# Reading an Antibody Interface on a Roadblock/LC7 Protein, Edit by Edit

The surface this binder covers is mostly the face of a helix, with two loops at its edges. The helical part mixes small residues, aromatic rings and charged side chains, and the loops add several lysines. A good binder here must therefore offer greasy packing in some places and negative charge in others.

The target is a Roadblock/LC7 family protein from Nitrososphaeria, and the sequence shown may be only one domain of it. The binder is an antibody Fv, made of one heavy and one light variable domain. The structures and the binding outcomes below are all computed; none has been measured in the laboratory.

Target sequence: MNDNFYQQRLDEIFQENDIRFAGFIDSKGSLIRGKFREDIVPFETNDEQQKIFRELAYRVATRKNFDYSMGPVKYSASRREKLVMMSFPLKKNILLITTEPNVNIDRLAYKILQILEK

Starting binder, heavy and light chains: VH: QVQLQESGPGLVKPSETLSLTCTVSGGSIGIGMLSWIRQPPGKGLEWIGYILFGEIIHYNPSLRSRVTISVDTSKNQFSLKLSSVTAADTAVYYCARIVPFDEETLGLSDIWGQGTMVTVSS VL: DIQMTQSPSSLSASVGDRVTITCQASQDVTDRLNWYQQKPGKAPKLLIYDADDLYTGVPSRFSGSGSGTDFTFTISSLQPEDIATYYCQQAYKPPRTFGLGTKVDIK

Residues are numbered sequentially along each chain, not by an antibody scheme. Binder residues are always labelled heavy or light; the others belong to the target.

In the starting model, the heavy chain covers the helical stretch from R54 to F66. Heavy L52, F53 and I56, in CDR-H2, pack around target T62, N65 and F66. Heavy P100, F101 and L106, in CDR-H3, cover R54, A57, Y58, A61 and T62, with F101 also reaching K28 in a loop. The light chain takes the other side. Its D31, D52 and D53 form salt bridges with target K92, while D50 makes a hydrogen bond to K92 through its backbone. Light R32 packs on K64, and light Y92, K93 and P94, in CDR-L3, gather around Y68, with Y92 also touching D67.

Each step below tries one or more edits on the running best, which begins as this starting design.

## Step 1: light Y92F

Light Y92 sits in CDR-L3 and packs on target D67 and Y68. The edit removes only the hydroxyl group and keeps the aromatic ring.

Predicted affinity is about the same, so the running best stays as it is. In the model, F92 packs on the same two residues. The likely reading is that the ring does most of the work here and the hydroxyl adds little.

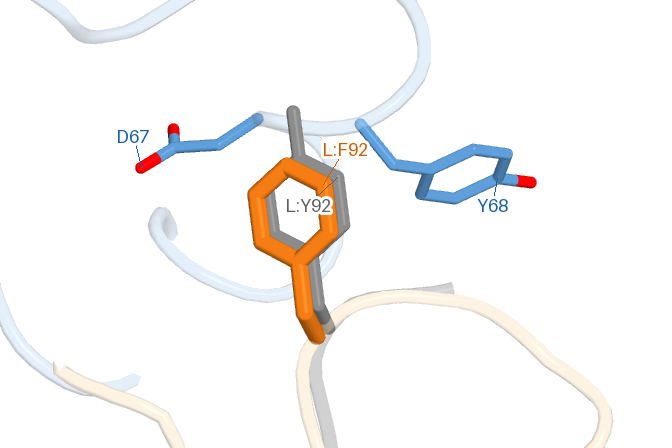
Close-up of light Y92F beside target D67 and Y68, with the old side chain in gray, the new one in orange and the target's residues in blue. The close-ups each come from a single predicted structure, whose polar contacts are dashed; only those that persist from model to model count as bonds in the text.

## Step 2: light Y92K

The same position, again starting from tyrosine packed on target D67 and Y68, now receives a lysine. This edit swaps an aromatic ring for a flexible, positively charged chain.

The edit is predicted to impair binding severely, and it is not carried forward. The model no longer settles on a trustworthy placement of the binder, so there are no new contacts to interpret. On paper, a lysine could be attracted to the negative charge of D67. That possible benefit evidently does not rescue the prediction, and loss of the aromatic ring is the probable cause, in keeping with the tolerance for phenylalanine.

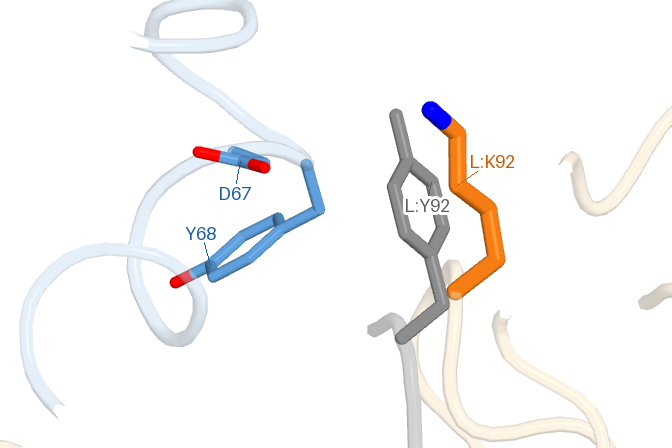
Close-up of light Y92K, with target residues D67 and Y68 drawn.

## Step 3: heavy F53Y

Heavy F53, in CDR-H2, packs on target T62. The edit keeps the ring and adds a hydroxyl group.

Binding is predicted to be essentially unchanged, and the running best keeps its phenylalanine. Y53 still packs on T62. Since both side chains place an aromatic ring against the same residue, a similar result is reasonable.

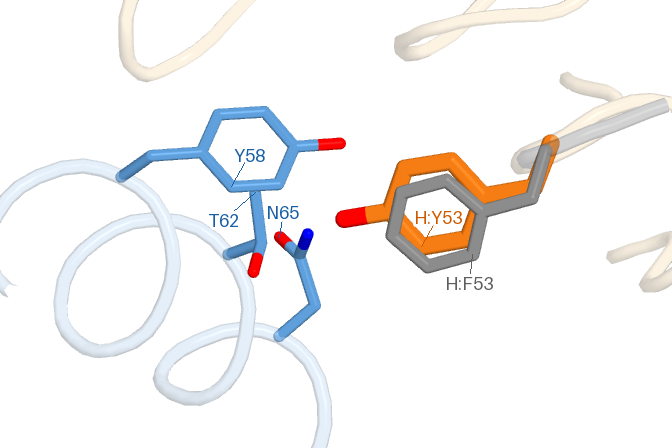
Close-up of heavy F53Y, with target residues Y58, T62 and N65 drawn.

## Step 4: heavy P100L + heavy L106V + light D53E

Three edits arrive together. Heavy P100, in CDR-H3, packs on target A61 and T62; heavy L106, in the same loop, packs on R54; and light D53, in CDR-L2, forms a salt bridge with K92. The first edit replaces a rigid residue with a greasy, flexible one, the second shortens a greasy side chain, and the third lengthens an acid.

Predicted affinity is lower for the combination, and all three edits are dropped. Yet every listed contact survives: L100 on A61 and T62, V106 on R54, and E53 in its salt bridge with K92. The contacts do not explain the decline, and the step cannot say which edit is responsible.

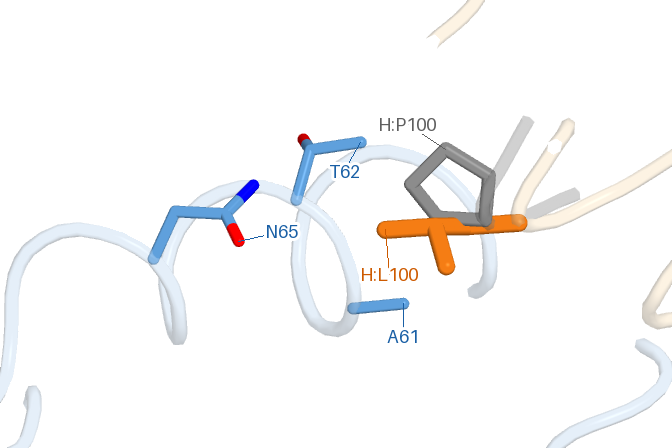
Close-up of heavy P100L, with target residues A61, T62 and N65 drawn.

## Step 5: light D52E

Light D52, in CDR-L2, forms a salt bridge with target K92. The edit keeps the negative charge on a longer side chain.

The prediction barely moves, and D52 stays in the running best. In the model, E52 packs on K92 but no longer shows the salt bridge. Light D31 and D53 also pair with K92 in the starting model, so the acidic cluster may make up for a change in any one member.

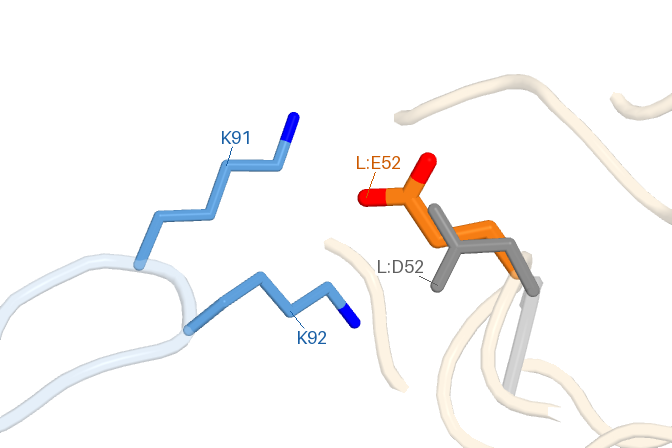
Close-up of light D52E, with target residues K91 and K92 drawn.

## Step 6: light R96K

Light R96 lies in CDR-L3, at the margin of the interface, where it only grazes target N65. The edit exchanges one positively charged side chain for another.

Predicted binding holds steady, and the running best is unchanged. K96 makes the same fleeting contact with N65. A residue with so little contact, replaced by one of the same charge, probably has little influence either way.

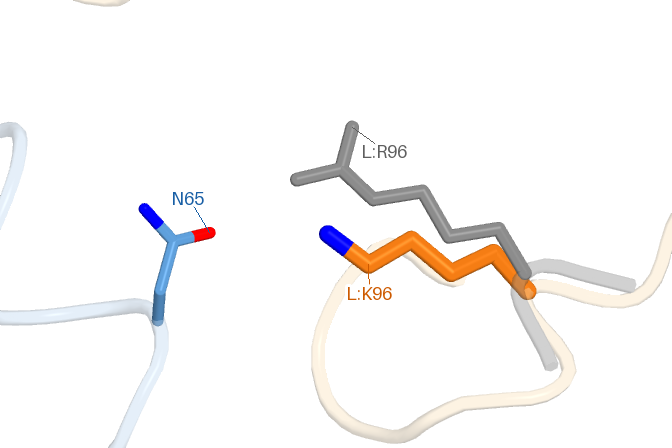
Close-up of light R96K, with target residue N65 drawn.

## Step 7: heavy I56L

Heavy I56, in CDR-H2, packs on the ring of target F66. Leucine has the same number of carbons in a different branching pattern.

No real difference in affinity is predicted, and isoleucine remains. L56 also packs on F66. The likely lesson is that this spot accepts a medium-sized greasy side chain without much concern for its exact shape.

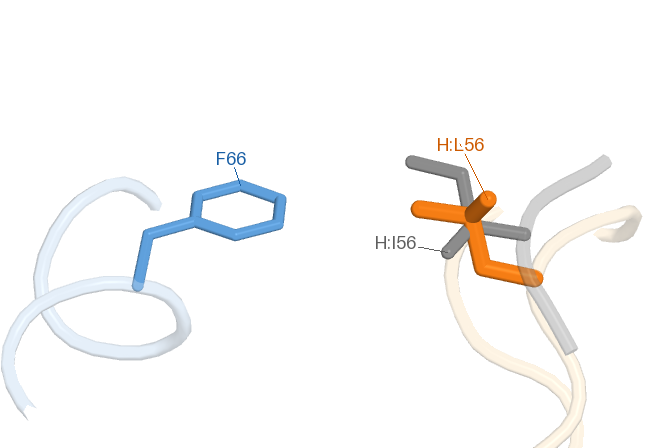
Close-up of heavy I56L, with target residue F66 drawn.

## Step 8: heavy P100M + heavy E103M + light R32Y

This step again combines three edits. Heavy P100 packs on target A61 and T62. Heavy E103, also in CDR-H3, has no steady contact with the target. Light R32, in CDR-L1, packs on K64, which carries the same positive charge.

Together the edits are predicted to improve binding, and all three join the running best. M100 keeps its packing on A61 but loses T62. M103 now packs on R54 and Y58, while Y32 packs on K64 and D67 and forms a hydrogen bond to D67. There is a cost nearby, as heavy F101 loses its contact with R54. The added greasy packing and the new polar contact may both help, but the step cannot divide the credit.

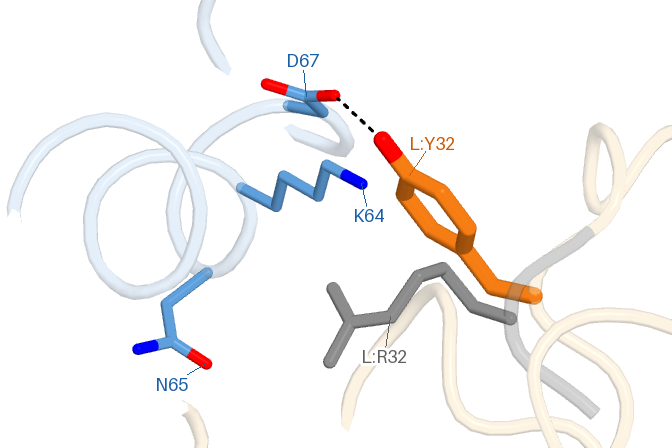
Close-up of light R32Y, with target residues K64, N65 and D67 drawn.

## Step 9: heavy F101R

In the running best, heavy F101 reaches from CDR-H3 to pack on target K28, A57 and Y58. The edit replaces its ring with a long, positively charged side chain.

Predicted affinity is far lower, and F101 is retained. The model finds no dependable placement for the edited binder. A likely reason is that arginine brings positive charge close to K28 and R54 while giving up the greasy ring that covered A57 and Y58.

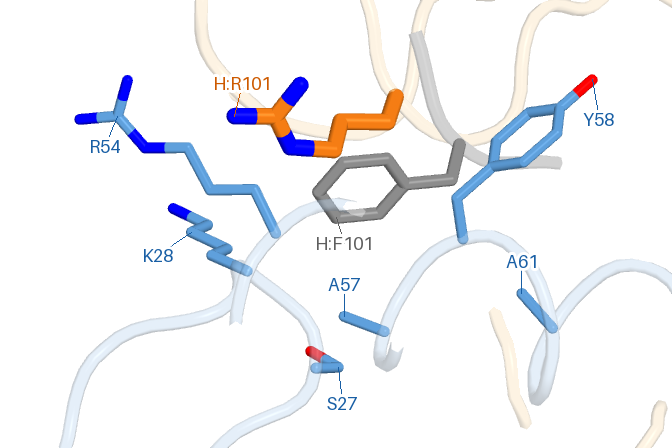
Close-up of heavy F101R, with target residues S27, K28, R54, A57, Y58 and A61 drawn.

## Step 10: heavy L52F + light Y32V + light D52E

Here heavy L52, in CDR-H2, packs on target N65. Light Y32 packs on K64 and D67 and hydrogen-bonds to D67, and light D52 holds its salt bridge with K92. The edits put in a larger ring, a small greasy side chain and a longer acid.

The combination is predicted to impair binding badly, so none of it is kept. F52 still packs on N65, and E52 both packs on K92 and keeps the salt bridge. V32, however, has no steady contact with the target. The loss at light position 32 is the obvious suspect, though three simultaneous edits cannot prove it.

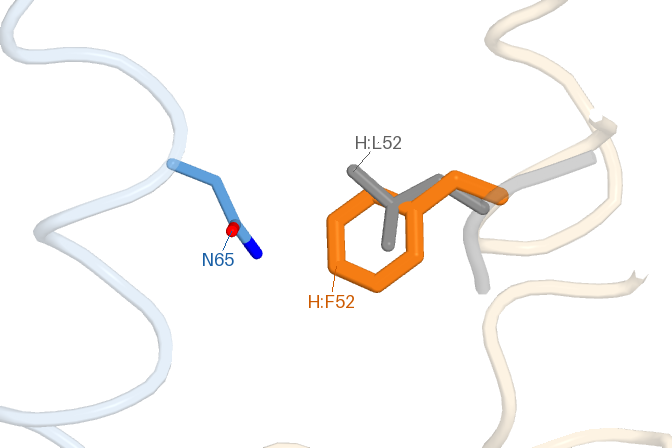
Close-up of heavy L52F, with target residue N65 drawn.

## Step 11: light Y32V

This edit tests light position 32 alone. The tyrosine there packs on target K64 and D67 and hydrogen-bonds to D67; valine is smaller and has no polar group in its side chain.

Predicted binding again falls sharply, and Y32 stays. V32 makes no steady contact with the target. Valine is probably too small and too nonpolar to replace what tyrosine offers. This single edit is enough to produce a large predicted loss, so it can account for much of the previous step's result, although the other two edits there may still have played a part.

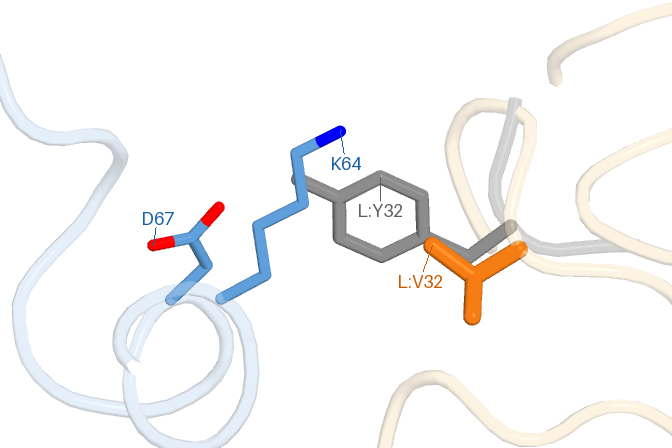
Close-up of light Y32V, with target residues K64 and D67 drawn.

## Step 12: heavy S109K

Heavy S109 lies late in CDR-H3 and has no steady contact with the target. The edit changes a small polar residue into a long, positively charged one.

The edit is predicted to improve binding, and K109 enters the running best. K109 does not touch the target steadily either. The one listed gain is elsewhere, where heavy M100 packs on T62 again. An indirect effect through the loop is possible, but the contacts do not establish it.

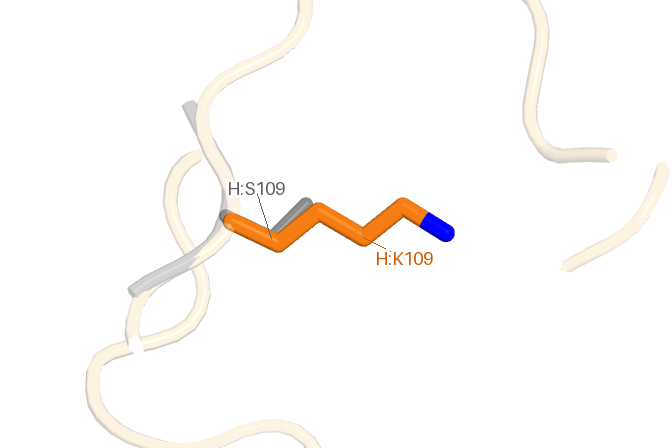
Close-up of heavy S109K; no target residue is close enough to be drawn.

## Step 13: heavy L106F

Heavy L106, in CDR-H3, packs on target R54. The edit replaces it with a larger aromatic side chain.

Predicted affinity is lower, and the running best keeps leucine. F106 still packs on R54, but heavy M103 loses its own contact with that residue. The bulkier ring may be displacing its neighbor, so that one contact is kept at the expense of another.

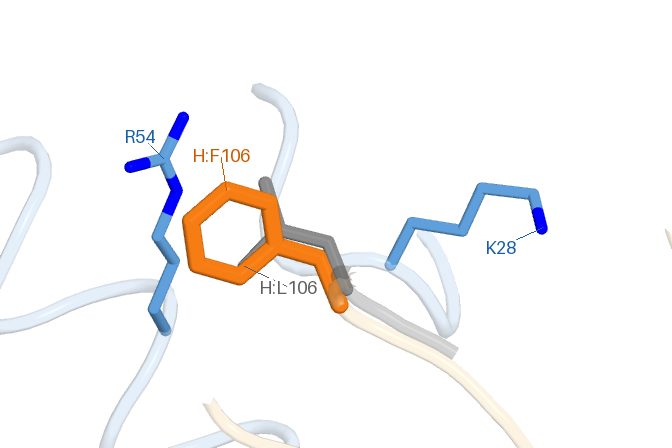
Close-up of heavy L106F, with target residues K28 and R54 drawn.

## Step 14: heavy L52Y

Heavy L52, in CDR-H2, packs on target N65. Tyrosine offers a larger surface and a hydroxyl group beside this polar residue.

The outcome is predicted to be level with the running best, which keeps L52. Y52 packs on N65 and adds a hydrogen bond to it. That extra bond brings no visible predicted benefit, a useful reminder that one more contact need not mean tighter binding.

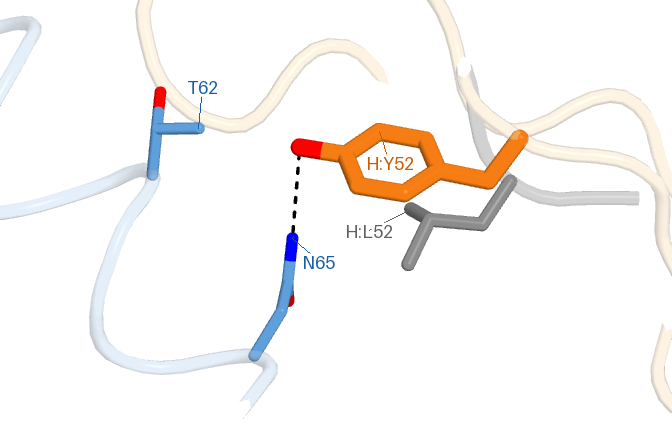
Close-up of heavy L52Y, with target residues T62 and N65 drawn.

## Step 15: heavy D110S

Heavy D110 sits next to K109 near the end of CDR-H3, without steady contact with the target. The edit removes a negative charge and leaves a small polar side chain.

Predicted affinity is higher, and S110 is carried forward. S110 has no steady target contact either, and no other contact change is listed. The cause therefore stays open.

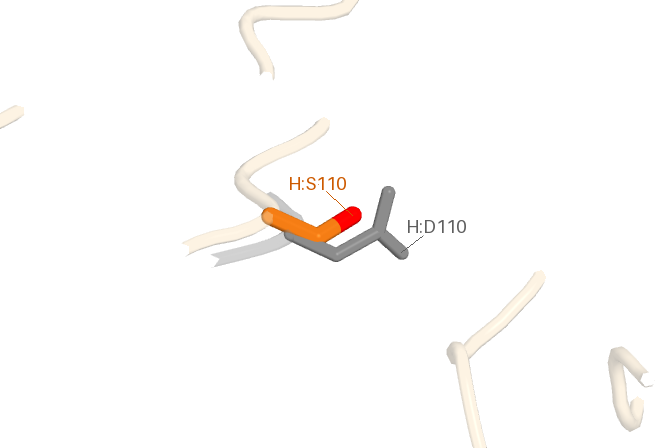
Close-up of heavy D110S; no target residue is close enough to be drawn.

## Step 16: heavy F101G

Heavy F101 now packs on target K28, R54, A57 and Y58. The edit removes the whole side chain, leaving glycine.

The edit is predicted to weaken binding greatly, and F101 remains. G101 merely brushes Y58. Its neighbors shift: M100 gains Y58 but loses T62, M103 gains E55, and L106 gains K28. These replacements do not make up for the missing ring in the prediction, probably because glycine leaves so much greasy surface unfilled.

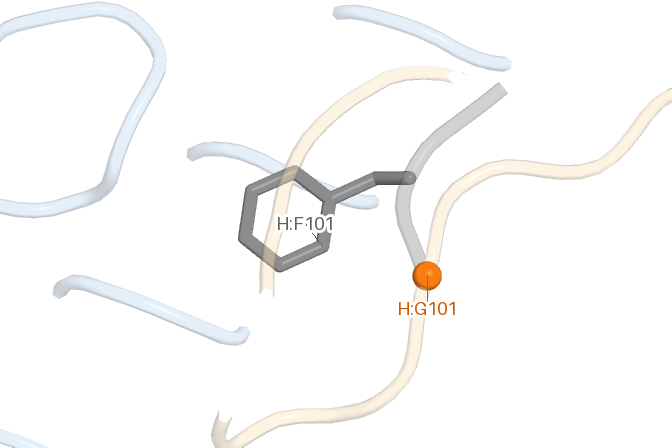
Close-up of heavy F101G, with the old binder laid onto the new pose; no target residue is close enough to be drawn.

## The resulting design

The overall best is the running best after heavy D110S. It differs from the start by heavy P100M, E103M, S109K and D110S, and by light R32Y. Its predicted affinity is far higher than that of the starting design, and the model places it with confidence.

Final binder, heavy and light chains: VH: QVQLQESGPGLVKPSETLSLTCTVSGGSIGIGMLSWIRQPPGKGLEWIGYILFGEIIHYNPSLRSRVTISVDTSKNQFSLKLSSVTAADTAVYYCARIVMFDMETLGLKSIWGQGTMVTVSS VL: DIQMTQSPSSLSASVGDRVTITCQASQDVTDYLNWYQQKPGKAPKLLIYDADDLYTGVPSRFSGSGSGTDFTFTISSLQPEDIATYYCQQAYKPPRTFGLGTKVDIK

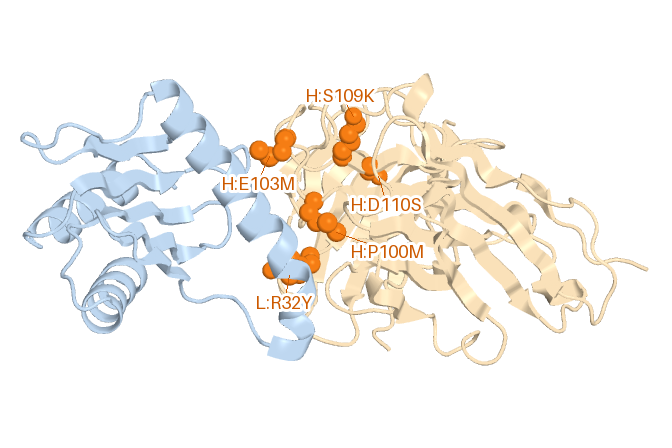
The whole final complex, with the target in pale blue, the binder in pale orange and the side chains that differ from the start as orange spheres.

## What this target wants from a binder

The predictions favor a large aromatic residue at heavy 101, where it covers K28, R54, A57 and Y58. Both glycine and arginine are predicted to be very costly there. Light 92 also favors an aromatic ring, against D67 and Y68: phenylalanine serves about as well as tyrosine, while lysine does not.

At light 32, tyrosine suits K64 and D67, and valine is a poor substitute. Tyrosine's advantage over the original arginine is less certain, because that edit came with two others. The same doubt covers the methionines at heavy 100 and 103, which supply greasy contact with A61, T62 and R54.

Around N65, T62 and F66, CDR-H2 looks forgiving. Heavy 52 accepts leucine or tyrosine, heavy 53 accepts phenylalanine or tyrosine, and heavy 56 accepts isoleucine or leucine. Heavy 106 is less so: leucine is favored over phenylalanine, and valine appeared only in a combination that did worse.

Near K92, acids are the natural match. Light 52 tolerates either acid when edited alone, whereas glutamate at light 53 was tried only within a losing combination. Light 31 and 50 were never varied, so their value is inferred from contacts alone.

The main things to avoid are added positive charge beside K28 and R54, and the loss of a ring that covers the helix. Finally, heavy 109 and 110 are worth exploring even though they do not touch the target: lysine and serine there are predicted to help, for reasons the contacts leave unexplained.